# Antibody substitutions against Sm D2

The target was small nuclear ribonucleoprotein Sm D2 from Pentapetalae.

Target sequence: MEEDVPVLINCRNIKKLFGHVRAFDRHCNMVLENVNEMWTETPKTGKGKKKAQPVNKDRVISKMFLRGDSVIIVLRNPK

Starting antibody Fv, numbered sequentially along each chain: VH: QVQLQQSGDDLVKPGASVKLSCKASGYNFRYAYIDWIKQRPGQGLEWIGRILPFIDMAYYNEIFKGKATLTVDISSSTAYIQLSSLSSEDSAVYFCARNSRTDLFAKYWGQGTSVTVSS VL: DIQMTQSPASLSASVGETVTITCRTSGDIKKYLAWYQQKQGKSPQLLVYNADKLADGVPSRFSGSGSVTQYTLKISSLQPEDFGNYYCQHYYESPRTFGGGTKVEIK

Structure prediction before any mutation:
């Protein structure tokens, strides 16, 4: 049985995508499923003092199309 | 078979810190999130946060920031939670859980570690 | 943060009855919702994932349904071993909050 190993994709908009490739082409356009979209935010403080600590954020996207030109790097462990 | 073996129960003094472990086996530790969940005696479940070992990235419930720190050791396939500045409100059972391979819900649970904070 | 409101907080029912537990969310969680059963002194066990999919080995008398902000766990033909606590949890985004729980007691 083939293992459905997730991939990590660094995108040009500084977000990361952790999910499963359903389809791809020779230009690295992809259809992804069960994607965890990940990014970091720095909340603003109300008193104008020091910035708050960065907060890691994420959200699930069930299915998405990703243009190959949005991809910086794709990471997969070869197993 | 996927197994999560948690460290033994602890009795600690207020103001101290404790570090709990969750040793994973039966899968590639690097690619699945480990979630941590708190349950006070007679109370419901509280999500503390989770960590993705692949990139050593932790996500926290805001109410646990500053209280809990999540880390991993890839070489030993072990996840850790450190609880600082312990008070009676930290007395609870702490669970680790592994997400499903294709979805992000907790499917496999450790047996839980009971932490008791007493003077 | 998405809030989870679970009801009822407790219920009593006889063996053979059908009971329903409801979980309402403060925002659309796109059916990324799981139901867990927890017996006293034990770890939670997965019953349902993705709102309506039954986990392996779980009896078919359990079923989940719902979408958007309202989700339901139904237990048909309640059995003595179904006594315990039930929790919903969303996993659409962080924080992945749990509902407050429902204690099911068998008469």

All structures and outcomes here were computed, and binding was never measured.

## The CDR3 loops and heavy position 59

The first candidate combined light p.Tyr92Ser and p.Ser94Ile. Tyr92 had shared a backbone hydrogen bond with target Val60, while Ser94 bonded to target Asp58 through backbone and side chain. It came out behind the starting design in the prediction. The model could not place it reliably, so contacts offered no explanation.

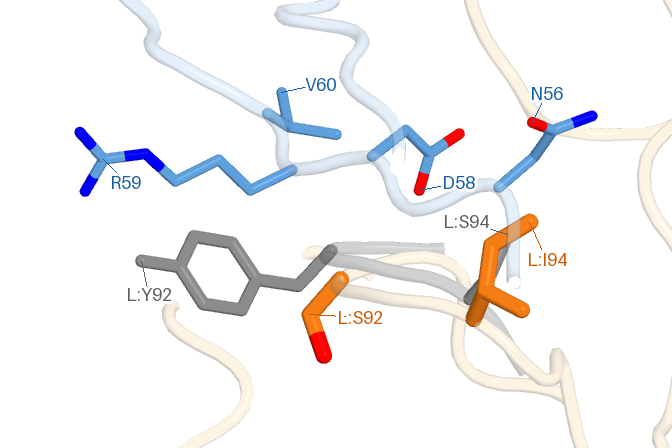
Light p.Tyr92Ser and p.Ser94Ile near target Asp58 and Val60, with old side chains gray, new ones orange and target residues blue. Dashes in these pictures mark polar contacts in a single prediction; the text follows the consensus of the predictions, so the two can differ.

Heavy p.Thr102Arg came next, with light p.Ser94Val. Thr102 had only grazed target Asp4, His20 and Asn34, and Ser94 had bonded to target Asp58. The prediction put the pair level with the parent, the best design so far. Arg102 formed a salt bridge with Asp4, while Val94 kept only the backbone bond; gain and loss may have cancelled.

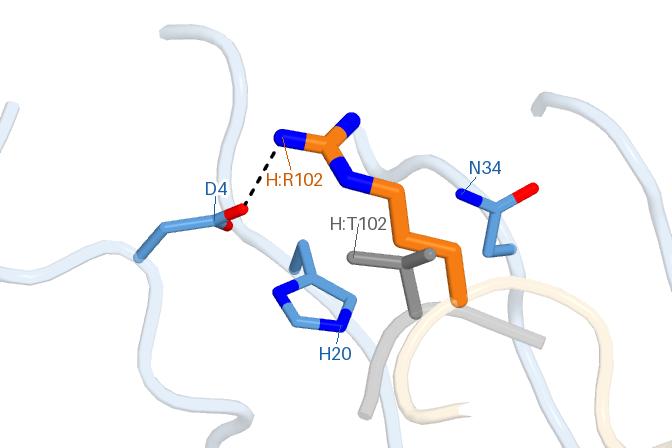
Heavy p.Thr102Arg near target Asp4, His20 and Asn34.

Heavy p.Tyr59Trp and light p.Arg96Trp replaced a tyrosine lying against target Met38 and Asn56 through Asp58, and an arginine salt-bridged to Asp58. This candidate also drew level. Trp59 kept the packing and bonded to the backbone of target Lys57, while Trp96 rested on Asp58, perhaps offsetting the lost charge pair.

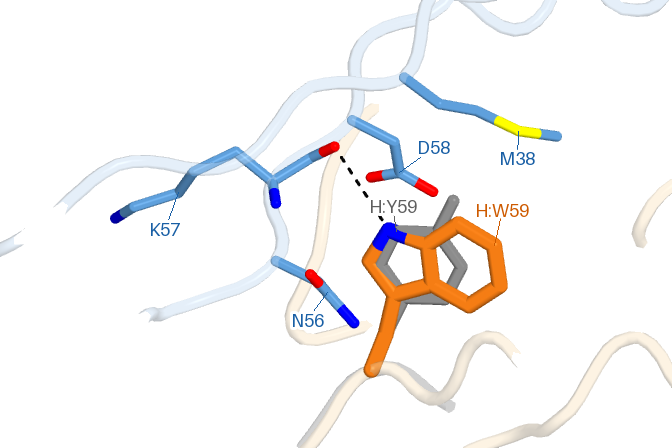
Heavy p.Tyr59Trp near target Met38, Asn56, Lys57 and Asp58.

Heavy p.Arg101Lys and p.Thr102Glu altered an arginine that gripped target Asp4 by salt bridge and hydrogen bond, and its loosely engaged neighbour. The predicted standing was unchanged. The salt bridge vanished and Glu102 sat near the like-charged Asp4, but new backbone bonds to target His20 and Asn34 possibly compensated.

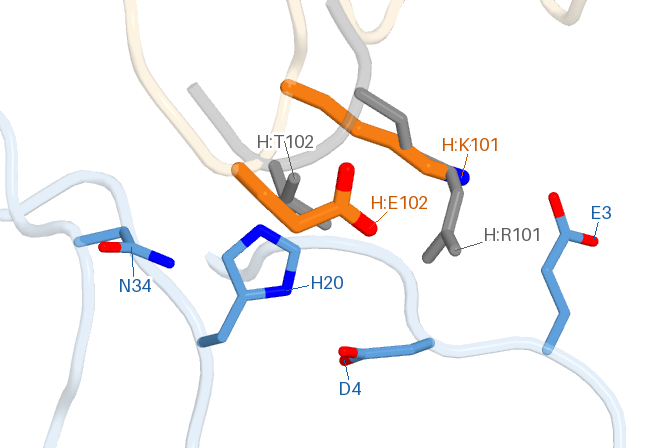
Heavy p.Arg101Lys and p.Thr102Glu near target Asp4, His20 and Asn34.

Heavy p.Thr102Arg, at that loosely engaged threonine, was then paired with light p.Tyr32Leu, where tyrosine had leaned on target Val60. The candidate came out ahead and became the parent. Arg102 formed salt bridges with target Asp4 and Glu33 and lay against His20, while Leu32 still met Val60. Positive charge plausibly suited this acidic patch, but arginine had brought no gain with its earlier partner, so the credit belonged to the pair.

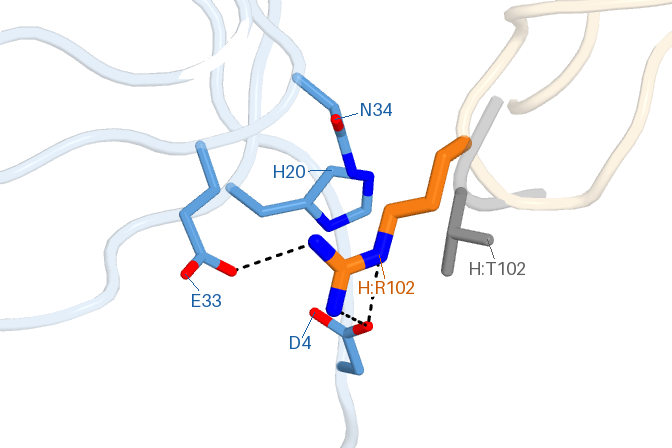
Heavy p.Thr102Arg near target Asp4, His20, Glu33 and Asn34.

## Heavy CDR2 and light CDR3

Heavy p.Tyr59Phe removed the hydroxyl from the ring covering target Met38 and Asn56 through Asp58. The prediction placed it ahead, and it was carried forward. Phe59 touched the same residues, while neighbours shifted: heavy Tyr33 reached target Phe18, heavy Ile55 moved from Met38 to target Leu8, and heavy Met57 met Met38. A wholly nonpolar ring probably let this hydrophobic cluster settle better.

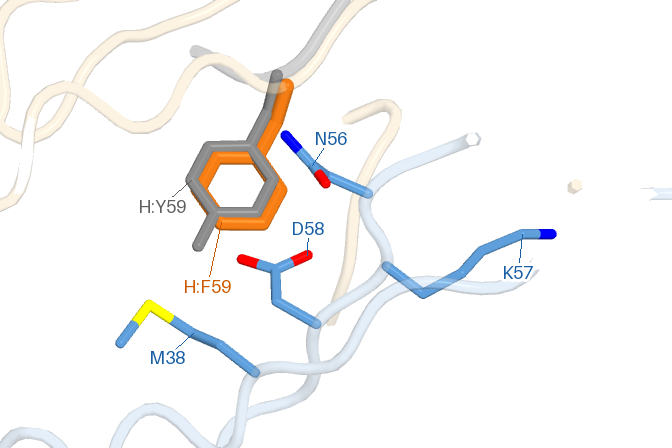
Heavy p.Tyr59Phe near target Met38, Asn56, Lys57 and Asp58.

Heavy p.Phe54Leu shrank a ring touching target Leu8, Phe18, Leu75 and Asn77, while heavy p.Phe59Tyr restored the hydroxyl near target Met38. Together they fell behind the parent. Leu54 reached only Leu8 and Phe18, and heavy Leu52 and Met57 left Met38, suggesting a looser cluster.

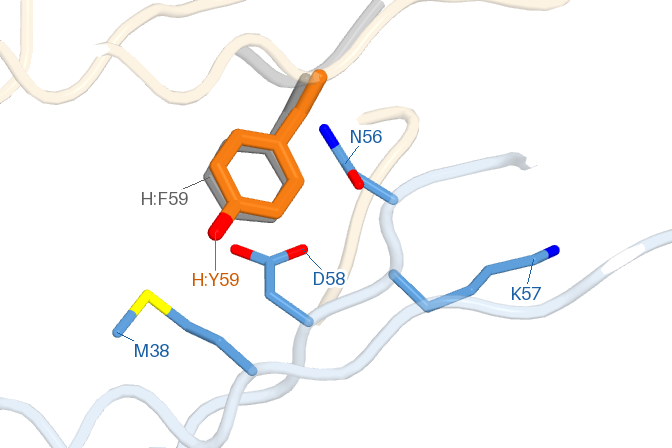
Heavy p.Phe59Tyr near target Met38, Asn56, Lys57 and Asp58.

Light p.Ser94Val, now alone, removed the hydroxyl bonded to target Asp58. It finished even with the parent. Val94 retained the backbone bond and leaned on target Lys57, apparently a fair trade.

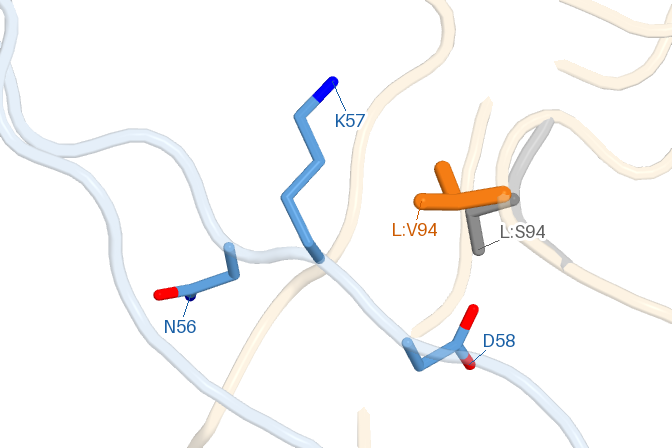
Light p.Ser94Val near target Lys57 and Asp58.

Heavy p.Ala58Ile and light p.Tyr92Gly changed residues whose backbones bonded to target Asn56 and Val60, respectively. The candidate came out neither ahead nor behind. Both bonds survived, which likely explained the tolerance for such different side chains.

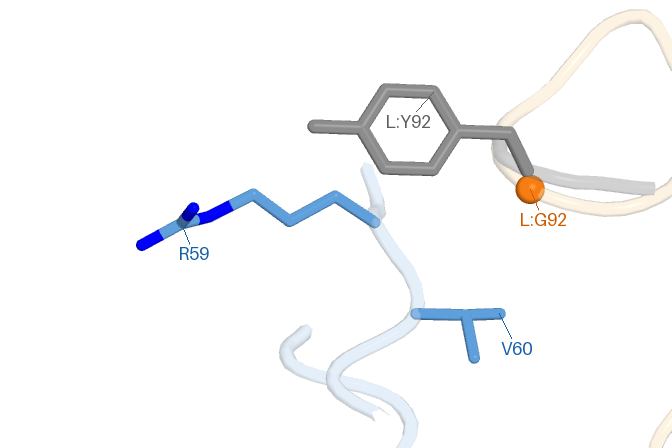
Light p.Tyr92Gly near target Arg59 and Val60.

Heavy p.Phe54Leu was next tried alone, at the ring spanning target Leu8, Phe18, Leu75 and Asn77. The prediction showed a tie. Leucine again held only Leu8 and Phe18, which seemed sufficient. The earlier paired setback thus pointed more toward heavy Tyr59.

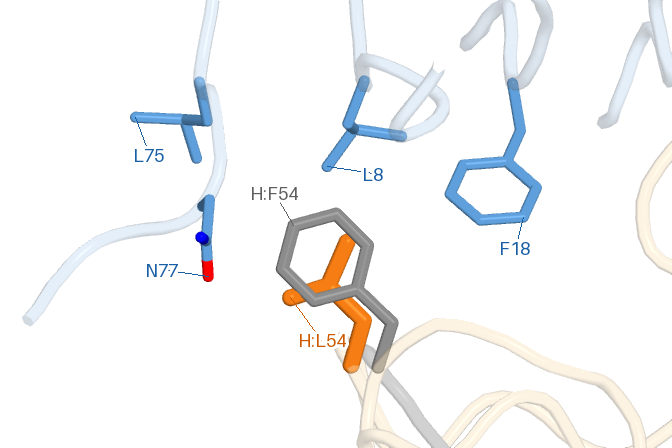
Heavy p.Phe54Leu near target Leu8, Phe18, Leu75 and Asn77.

## The acidic patch and the strand around target Asp58

Heavy p.Met57Ser and p.Arg102Leu replaced a methionine resting on target Met38 and Asn56, and the arginine bridging target Asp4 and Glu33. This candidate came out behind. Ser57 merely brushed Asn56, and Leu102 kept only a backbone bond to target Asn34. Lost packing, lost salt bridges or both could have been responsible.

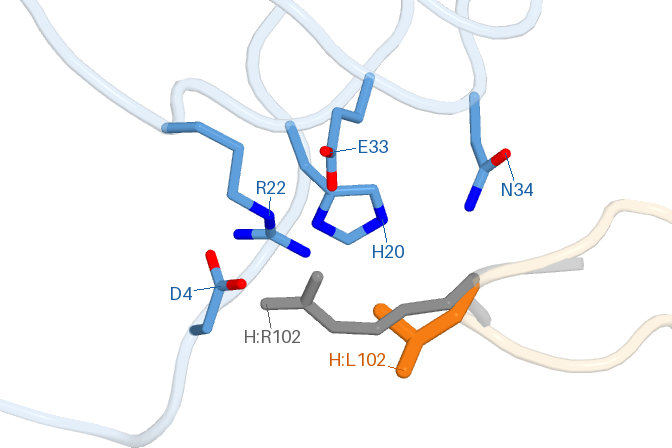
Heavy p.Arg102Leu near target Asp4, Glu33 and Asn34.

Light p.Ser94Ile put a bulkier group in place of the serine bonded to target Asp58. It kept pace with the parent. Like valine, isoleucine preserved the backbone bond and touched target Lys57. It therefore seemed unlikely to have caused the first candidate's setback alone, although the parent had since changed.

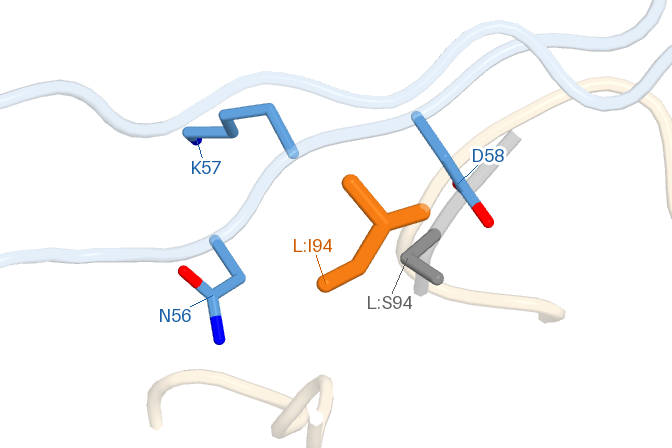
Light p.Ser94Ile near target Lys57 and Asp58.

Heavy p.Arg50Ser removed a salt bridge to target Asp58, and light p.Glu93Arg reversed the charge of a residue lying against target Arg59. The pair moved ahead in the prediction and became the parent. Ser50 had no stable contact and Arg93 only skimmed Asp58 and Arg59, so their own contacts did not explain the gain. Heavy Tyr33 now reached target Met38 and heavy Met57 reached target Trp39, perhaps because the smaller serine made room. Light Arg96 still paired with Asp58.

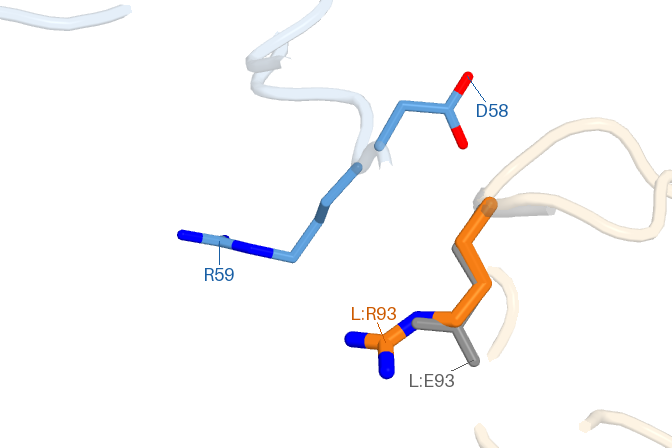
Light p.Glu93Arg near target Asp58 and Arg59.

Heavy p.Arg102Glu and light p.Tyr92Asn changed the arginine paired with target Asp4 and Glu33, and a tyrosine now resting on target Arg59 and Val60. The prediction left them behind. Glu102 lost the salt bridges, and Asn92 kept only its backbone bond to Val60. Glutamate had been tolerated in place of threonine, so any cost at heavy 102 probably reflected losing arginine more than gaining an acid.

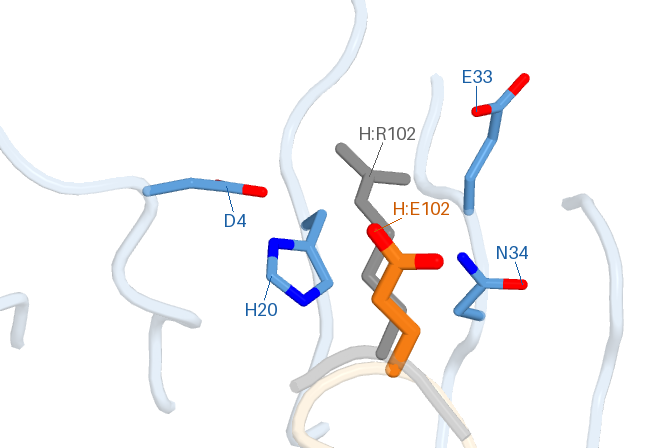
Heavy p.Arg102Glu near target Asp4, His20, Glu33 and Asn34.

## Around target Met38 and Val60

Heavy p.Phe59His and light p.Leu32Trp altered the ring over target Met38 and Asn56 through Asp58, and the leucine on target Val60. This combination trailed the parent. Trp32 added target Ser62, but His59 lost Met38 and Lys57, and heavy Tyr33 left target Phe18 and Met38. The smaller, more polar ring may have weakened the cluster, though tryptophan's share was unresolved.

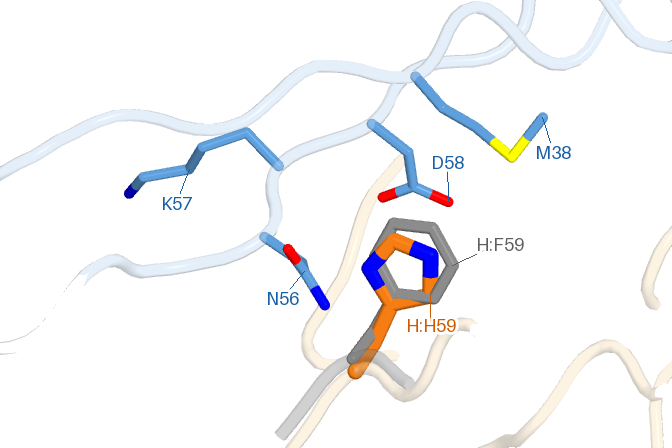
Heavy p.Phe59His near target Met38, Asn56, Lys57 and Asp58.

Heavy p.Phe59Tyr and light p.Leu32Val revisited the same contacts, around target Met38 and on target Val60. The candidate came out behind. Both residues kept their partners, but heavy Tyr33 lost Met38 and heavy Met57 lost target Trp39. This fitted the hydroxyl unsettling its neighbours, although valine may have contributed.

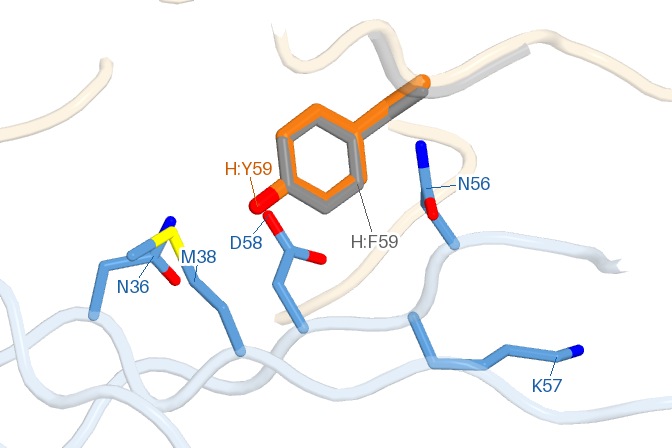
Heavy p.Phe59Tyr near target Asn36, Met38, Asn56, Lys57 and Asp58.

## The whole interface

The best design carried heavy p.Arg50Ser, p.Tyr59Phe and p.Thr102Arg with light p.Tyr32Leu and p.Glu93Arg. It came out far ahead of the start in the prediction, with a confidently modelled interface.

Final sequence: VH: QVQLQQSGDDLVKPGASVKLSCKASGYNFRYAYIDWIKQRPGQGLEWIGSILPFIDMAFYNEIFKGKATLTVDISSSTAYIQLSSLSSEDSAVYFCARNSRRDLFAKYWGQGTSVTVSS VL: DIQMTQSPASLSASVGETVTITCRTSGDIKKLLAWYQQKQGKSPQLLVYNADKLADGVPSRFSGSGSVTQYTLKISSLQPEDFGNYYCQHYYRSPRTFGGGTKVEIK

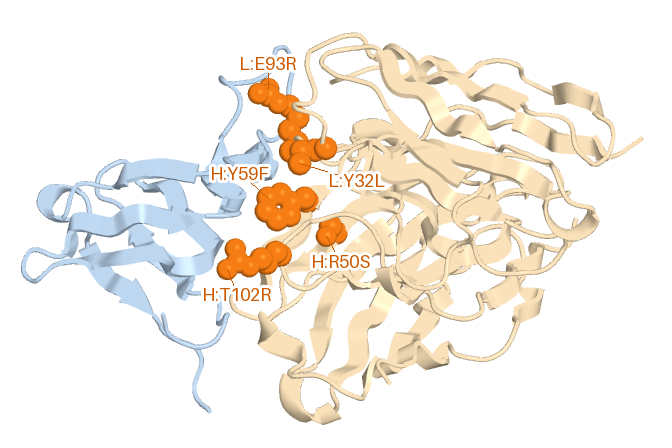
The final complex, with the target pale blue, the antibody pale orange and side chains that differ from the start as orange spheres.

The predictions favored nonpolar cover over target Leu8, Phe18 and Met38, supplied by heavy Tyr33, Leu52, Phe54, Ile55, Met57 and Phe59. Phenylalanine at heavy 59 was the only gain isolated to a single substitution, while heavy 54 also accepted leucine. Designs with heavy Arg102 facing target Asp4 and Glu33, and light Leu32 on target Val60, fared best.

Along target Asn56 to Val60, the modelled interface retained backbone bonds from heavy 58 and light 92 and 94, where side chains had some freedom. Target Asp58 kept light Arg96 as its partner and did not appear to need heavy Arg50 as well. The predictions argued against tyrosine at heavy 59 and, on the evidence of paired substitutions only, against histidine there, giving up heavy Arg102, or shortening heavy Met57.